The target was a conserved membrane family protein from Mycobacteroides abscessus, possibly a single domain of it.

Target sequence: MSPKGAPKLPSFAPKHVVYMVFGESAGTGTLTYLDVDSRPHRVDFTTLPWTHEEVTTRTSMLANLMAQSTGDELGCRIIVNGEVRDEQVQSREQGSVACKVKSA

Starting nanobody (both chains numbered sequentially, without an antibody scheme): QVQLQESGGGLVQTGGSLRLSCKASGRIYLIVTMAWSRQAPGKQREFVASIHWFTGKTYYSGSVKGRFTVSRDNAKETVYLQMNDLKPEDSAVYYCAASKRLSRRFRLDLADYWGRGTQVTVSS

Structure prediction before any mutation:
């Protein structure tokens, strides 16, 4: 079925929020994301890409993702039910990126 | 996960044009970069062109620069390779590739997903 069509899921169906941090594969750094309960989690990474999924039946959640890397290419992406809702890319050394979806 | 399907290959005369398509399906939100490569019989697979999925920034090998154009249509989840002024040495199986990595130069050995290929034959 064509993807632009209205979601087939009822309003109580699980919502899938995917966080992604990407860039140079040997990049190292740290990232922070919010879970479904708005609790922050810090992750130290030594390789990219990094992905993480939150699943909720709530009508919305605050999706927030921040990352910093030693590499000179860094990006973040927030995907809600398969749709990219925010993406940021930075092309400088020791760069940082932040992605947010207020009502994911 | 991600499936890539090429189409548009065929037989064309020297100096002619073809447009290849690569349709992505599955978990396409993982894709950061799409690329075209090609492999002639007895040769190693070589990079042709790439495009960053979201920004649209493009890169070309020296052998095709000025003759080939890579583009994307995100609504159709498709990347295109417009090939103009075709030469017999462009004859090859053309493969679509995708990567979850962002880098200035696409690395074929680090590509995460590959299509099955489409044959392009350029006659004299």
């Amino acid at each position: 079925m064509s993807p632009k069509g209205a979601p087939k899921l009822p309003s109580f169906a699980p919502k899938h929020v995917v966080y992604m941090v990407f860039g140079e594969s040997a990049g190292t750094g740290t990232l922070t994301y919010l879970d479904v309960d708005s609790r922050p989690h810090r992750v130290d990474f030594t390789t990219l890409p990094w992905t993480h999924e939150e699943v909720t039946t709530r009508t919305s959640m605050l999706a927030n993702l921040m990352a910093q890397s030693t590499g000179d290419e860094l990006g973040c992406r927030i995907i809600v039910n398969g749709e990219v809702r925010d993406e940021q890319v930075q092309s400088r050394e020791q760069g940082s990126v932040a992605c947010k979806v207020k009502s994911a | 996960q991600v499936q890539l399907q090429e189409s548009g290959g065929g037989l064309v005369q020297t100096g002619g044009s073809l447009r290849l398509s690569c349709k992505a399906s599955g978990r396409i939100y993982l894709i950061v970069t799409m690329a075209w490569s090609r492999q002639a019989p007895g040769k190693q697979r070589e990079f042709v062109a790439s495009i960053h999925w979201f920004t649209g920034k493009t890169y070309y090998s020296g052998s095709v620069k000025g003759r080939f154009t890579v583009s994307r249509d995100n609504a159709k989840e498709t990347v295109y390779l417009q090939m103009n002024d075709l030469k017999p040495e462009d004859s090859a199986v053309y493969y679509c590739a995708a990567s979850k990595r962002l880098s200035r130069r696409f690395r074929l050995d680090l590509a995460d997903y590959w299509g099955r290929g489409t044959q392009v034959t350029v006659s004299s």

All structures and effects on binding described here came from computation, and none from measurement.

The first candidate carried p.His52Arg + p.Lys100Leu, and the modelled interface improved. In CDR2, His52 had made no steady contact, whereas the longer, positively charged arginine formed a salt bridge with target Glu73. In CDR3, Leu100 rested against target Pro49 as lysine had, but without a charge. Binder Leu102 also gained a backbone-to-backbone hydrogen bond with target Gly23. Both mutations were kept, although their contributions could not be separated.

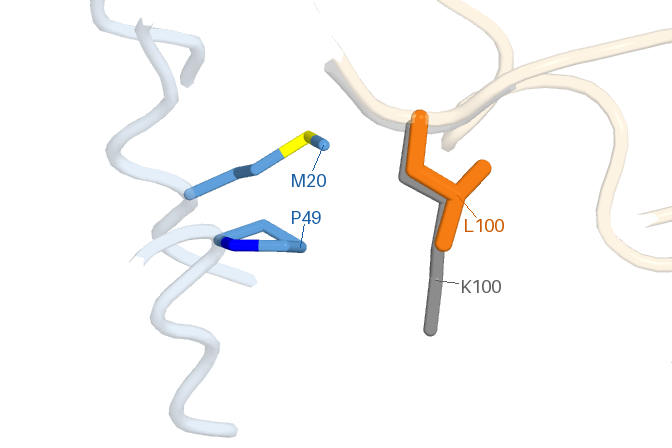
Binder p.Lys100Leu beside target Met20 and Pro49, with the old side chain gray, the new one orange and target residues blue. These views use one predicted model apiece and draw its polar contacts as dashes; only those that persist from model to model count as bonds in the text.

With p.Tyr29Trp in CDR1, predicted affinity stayed about the same. Tryptophan preserved the backbone hydrogen bond to target Arg77 and the packing against target Ile79 and Gly82, but lost contact with target Val18. The larger ring apparently offered no net benefit, and Tyr29 stayed.

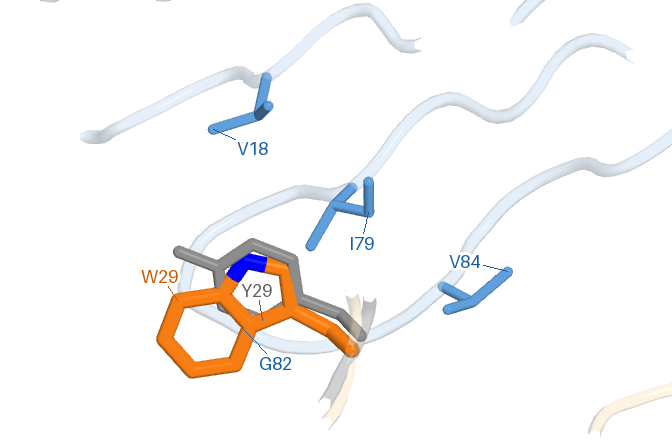
Binder p.Tyr29Trp with target Val18, Ile79, Gly82 and Val84.

The candidate with p.Phe54Leu + p.Arg101Tyr was predicted to bind better. Phe54 in CDR2 had lain against target Glu87, and leucine reached target Val84 as well. In CDR3, Arg101 had only grazed target Gly23, while tyrosine brushed both Gly23 and Ser25. Binder Leu102 added contact with target Leu74. Broader nonpolar packing may have accounted for the gain, and this became the best design so far.

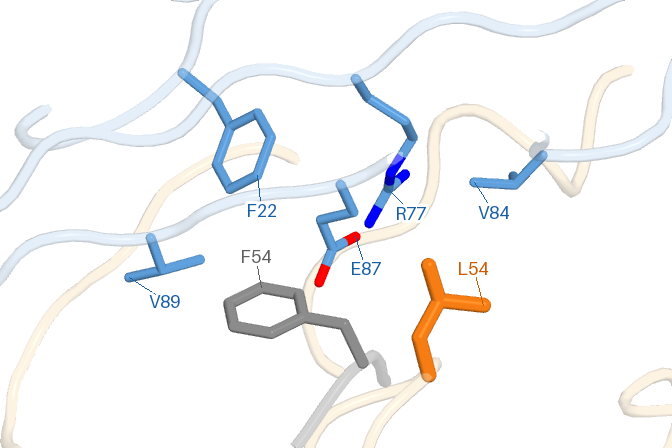
Binder p.Phe54Leu among target Phe22, Arg77, Val84, Glu87 and Val89.

Next came p.Leu30Asn + p.Leu54Val, and predicted affinity decreased. Leu30 in CDR1 had made a hydrophobic contact with target Met20, but the polar asparagine only skimmed target Met20, Arg77 and Ile79. The shorter Val54 still met target Glu87 but no longer reached Val84. Reduced packing was a plausible cause, though neither site was tested alone. Both leucines were retained.

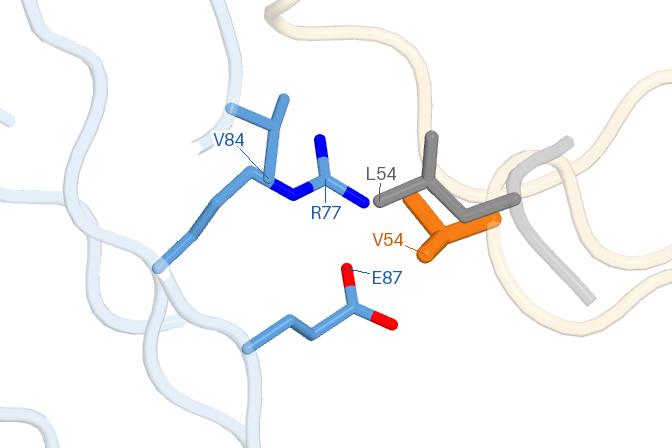
Binder p.Leu54Val near target Arg77, Val84 and Glu87.

The pair p.Leu54Ser + p.Leu100Lys left predicted affinity essentially unchanged. Ser54 gave up target Val84 while staying against Glu87, and Lys100 met target Pro49 as leucine had. Binder Arg52 regained its salt bridge with target Glu73, which had lapsed in the best design so far. That may have offset the lost packing. Neither mutation was adopted.

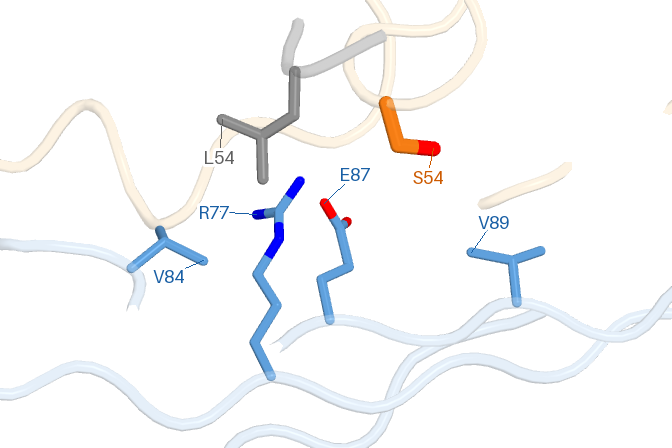
Binder p.Leu54Ser with target Arg77, Val84, Glu87 and Val89.

After p.Ile31Leu + p.Leu100Asp, the modelled interface deteriorated sharply. Position 31 in CDR1 kept its backbone hydrogen bond to target Arg77, and Asp100 still touched target Pro49. Elsewhere, binder Leu30 lost target Met20 and binder Leu102 lost target Leu74. A carboxylate is costly to desolvate against a nonpolar surface, and altered branching at 31 could have shifted CDR1, so either mutation might have been responsible. The pair was dropped.

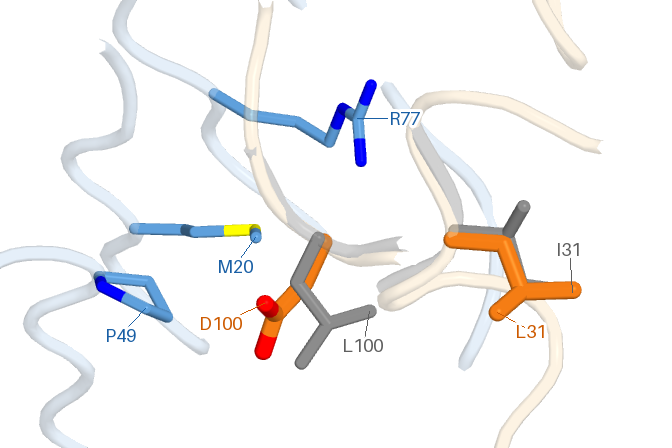
Binder p.Ile31Leu + p.Leu100Asp with target Met20, Pro49 and Arg77.

With p.Met34Val + p.Asp112Asn, predicted affinity increased. Neither position 34 in CDR1 nor position 112 in CDR3 touched the target consistently, before or after, so the contacts did not explain the result. Altered loop support was one possibility, and removal of a negative charge from a binder facing several acidic residues was another. Both mutations were carried forward.

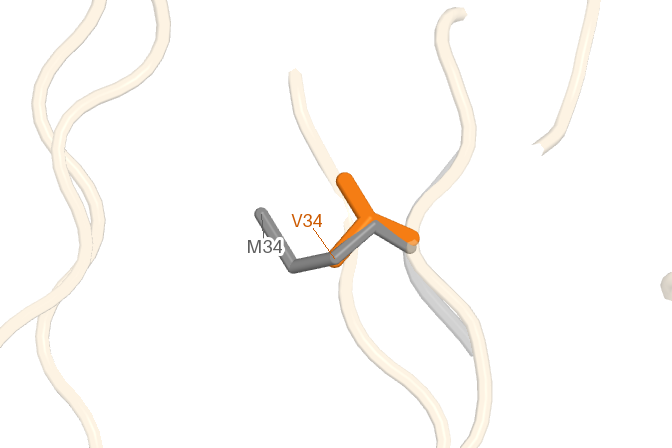
Binder p.Met34Val, with no target residue near enough to be drawn.

A candidate with p.Arg52Asn + p.Thr55Arg, both in CDR2, was predicted to bind worse. Arg52 had lightly touched target Glu87 and Val89, and asparagine made no lasting contact. Thr55 had only brushed target Glu87, whereas Arg55 formed a salt bridge with it and lay against target Val89. Meanwhile, binder Leu102 lost target Leu74. The new salt bridge evidently did not outweigh the other changes, and the candidate was set aside.

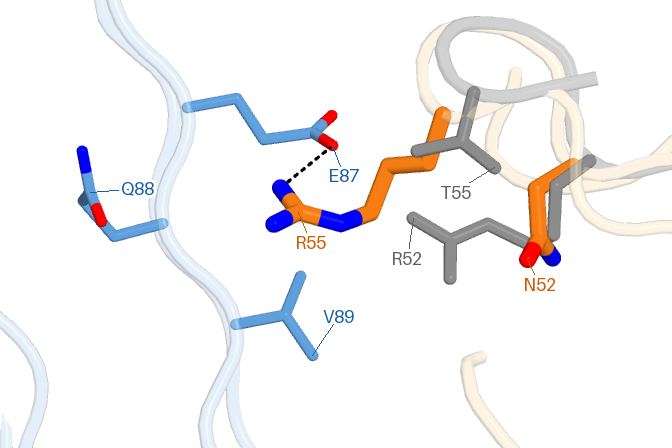
Binder p.Arg52Asn + p.Thr55Arg beside target Glu87, Gln88 and Val89.

Under p.Leu54Glu + p.Leu100Tyr, the modelled interface deteriorated. Leu54 had by now been touching target Arg77, Val84 and Glu87. Glutamate lost the Arg77 contact and placed a negative charge beside Glu87. Tyr100 reached target Met20 as well as Pro49, while binder Leu30 lost Met20, perhaps displaced by the ring. Binder Arg52 also came close to the similarly charged target Arg77, and binder Arg104 lost its salt bridge with target Glu73. Repulsion and crowding could both have contributed, and neither mutation was kept.

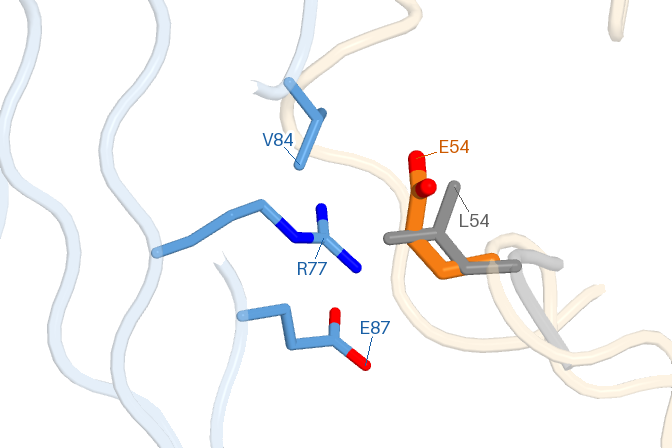
Binder p.Leu54Glu next to target Arg77, Val84 and Glu87.

The CDR1 mutations p.Ile31Gln + p.Val32Glu greatly decreased predicted affinity. Previously, the Ile31 backbone had bonded to target Arg77 and Val32 had sat against target Phe22. The mutant could not be placed reliably on the target, so its contacts were unknown. A charge facing the phenylalanine ring was a plausible liability, but so was losing the hydrophobic side chain at 31. Both were discarded.

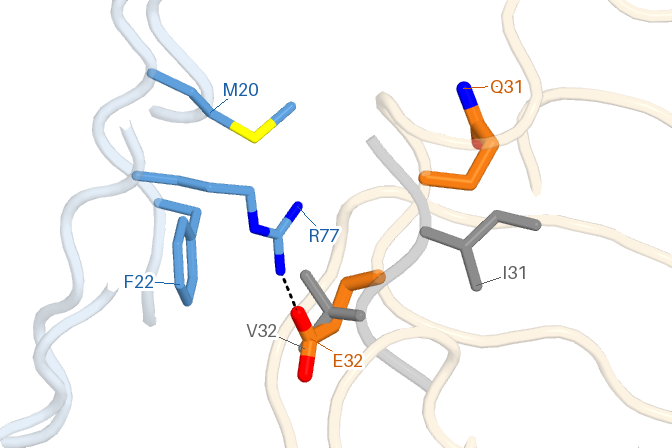
Binder p.Ile31Gln + p.Val32Glu with target Met20, Phe22 and Arg77.

The single mutation p.Thr33Ser improved the modelled interface. Neither residue at this CDR1 position made steady contact with the target, and binder Arg104 lost its salt bridge with target Glu73, so the contacts offered no explanation. Removing a methyl group may have let the loop settle differently. Ser33 joined the best design so far.

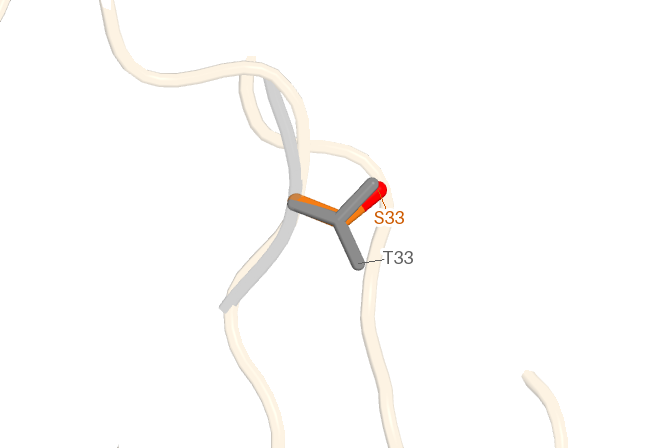
Binder p.Thr33Ser, with no target residue within drawing range.

With p.Ile31Arg + p.Arg52Gly, the nanobody was predicted to bind far worse. Ile31 had supplied a backbone hydrogen bond to target Arg77, and Arg52 had grazed target Val89, but the mutant gave no dependable binding arrangement. Arg31 might have repelled target Arg77, or glycine might have loosened CDR2. The candidate was rejected.

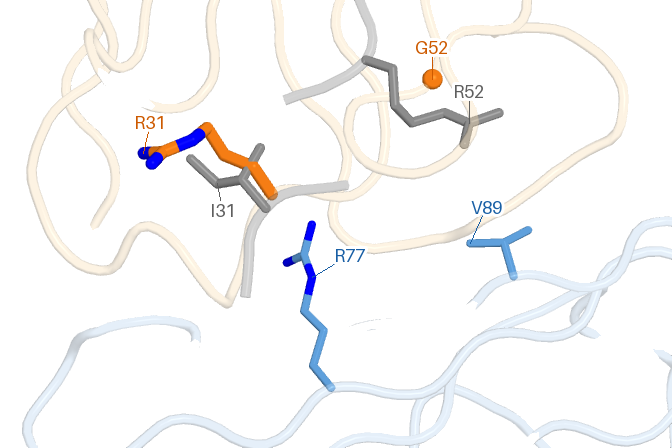
Binder p.Ile31Arg + p.Arg52Gly with target Arg77 and Val89.

For p.Arg52Lys + p.Leu102Asn, predicted affinity decreased. Lys52 lost the faint contact with target Val89. Leu102 had nestled among target Phe22, Gly23, Glu73, Leu74 and Val89, and asparagine gave up the last two. It kept the backbone bond to target Gly23 and added hydrogen bonds to the backbones of target Glu24 and Glu73. This suggested that polar bonds did not replace hydrophobic packing here, although Lys52 may have shared the cost. Neither was retained.

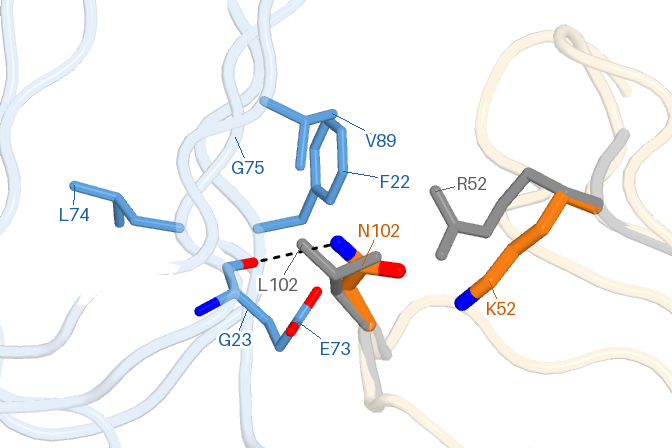
Binder p.Arg52Lys + p.Leu102Asn among target Phe22, Gly23, Glu73, Leu74, Gly75 and Val89.

When p.Tyr29Phe + p.Leu100Phe was introduced, the modelled interface deteriorated. Phe29 kept the backbone bond to target Arg77 and the contacts with target Ile79 and Gly82, and Phe100 stayed on target Pro49. Binder Arg104 even recovered its salt bridge with target Glu73. The contacts did not reveal whether the missing hydroxyl or the bulkier residue at 100 mattered. The best design so far stood.

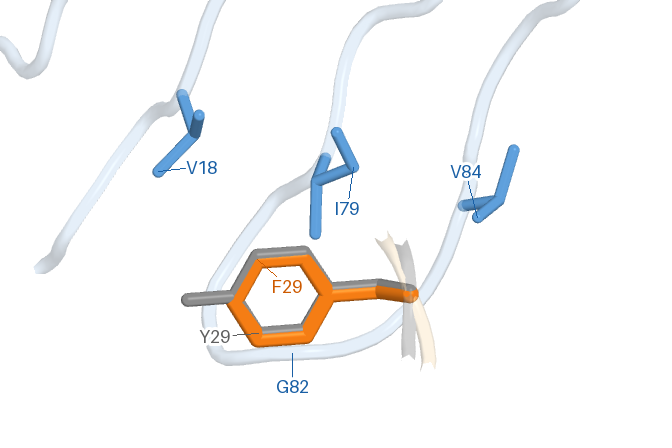
Binder p.Tyr29Phe near target Val18, Ile79, Gly82 and Val84.

The combination p.Tyr29Glu + p.Leu102Met brought a large decrease in predicted affinity. Glu29 still met target Arg77, Ile79 and Gly82, and Met102 kept all of leucine's partners while adding a backbone bond with target Glu24. The binder Leu30 backbone also bonded to target Arg77. These contacts did not account for the decline, which might have reflected a carboxylate against target Ile79 or the greater flexibility of methionine. Both mutations were dropped.

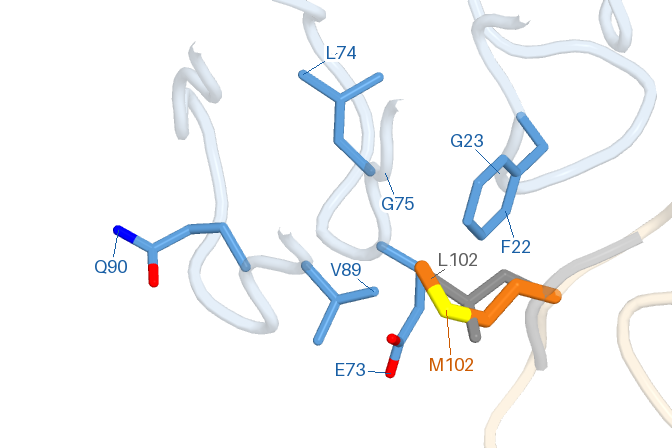
Binder p.Leu102Met with target residues including Phe22, Gly23, Glu73, Leu74 and Val89.

The candidate carrying p.Thr55Asp + p.Asn112Asp was predicted to bind much worse. Asp55 lost threonine's light touch on target Glu87, and position 112, back to its starting residue, still made no steady contact. Both mutations added negative charge, so longer-range repulsion from acidic target residues such as Glu87 was a reasonable inference. Thr55 and Asn112 remained.

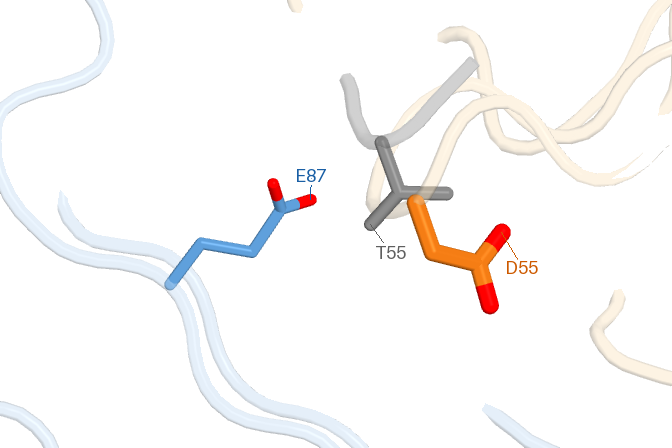
Binder p.Thr55Asp beside target Glu87.

With p.Ile31Val + p.Tyr101Trp, predicted affinity decreased. Val31 preserved the backbone bond to target Arg77. Tyr101 had come to lie against target Ser25 and Pro49, whereas tryptophan met only Ser25. Losing the ring-to-proline contact may have mattered, as may the smaller side chain at 31. The pair was not adopted.

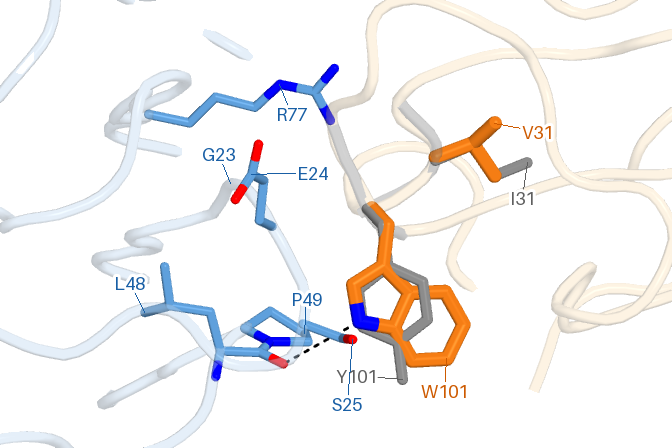
Binder p.Ile31Val + p.Tyr101Trp with target Gly23, Glu24, Ser25, Leu48, Pro49 and Arg77.

The best design overall carried p.Thr33Ser + p.Met34Val + p.His52Arg + p.Phe54Leu + p.Lys100Leu + p.Arg101Tyr + p.Asp112Asn. It was predicted to bind far better than the starting nanobody, with a confidently modelled interface.

Final sequence: QVQLQESGGGLVQTGGSLRLSCKASGRIYLIVSVAWSRQAPGKQREFVASIRWLTGKTYYSGSVKGRFTVSRDNAKETVYLQMNDLKPEDSAVYYCAASLYLSRRFRLDLANYWGRGTQVTVSS

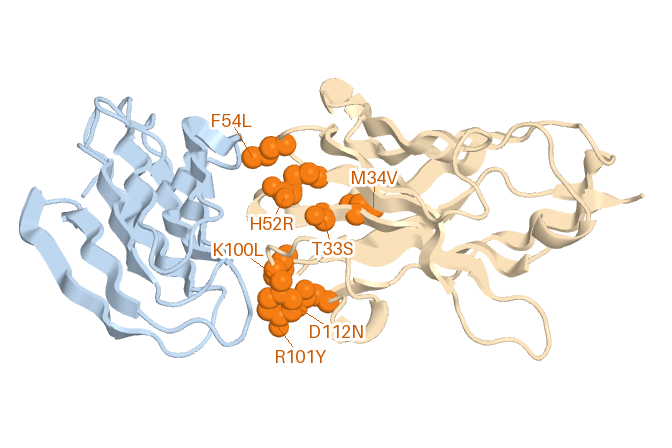
The final complex, with the target pale blue, the binder pale orange and side chains that differ from the start as orange spheres.

The predictions favored largely nonpolar side chains against the target's strands and adjoining loops, together with backbone hydrogen bonds. In CDR3, that meant leucine at 102, bonded to the target Gly23 backbone and set among target Phe22, Leu74 and Val89. Beside it, binder Tyr101 covered target Ser25 and Pro49, and binder Leu100 also met Pro49. In CDR1, the backbones of Tyr29 and Ile31 held target Arg77, while binder Tyr29, Leu30 and Val32 covered target Ile79, Met20 and Phe22, respectively. In CDR2, Leu54 spanned target Arg77, Val84 and Glu87, though serine was tolerated when paired with Lys100. Away from the main contacts, the predictions favored Ser33 and the combination of Val34 with Asn112 in the binder.

Candidates that introduced an acidic residue at binder position 29, 32, 54, 55, 100 or 112 were all predicted to bind worse, as were those that replaced Ile31, Arg52 or Leu102 or put an aromatic ring at 100. Each of these changes came in a pair, so the individual costs remained uncertain. Extra salt bridges or hydrogen bonds did not reliably raise predicted affinity, and the predictions generally favored preserving hydrophobic packing and avoiding added negative charge.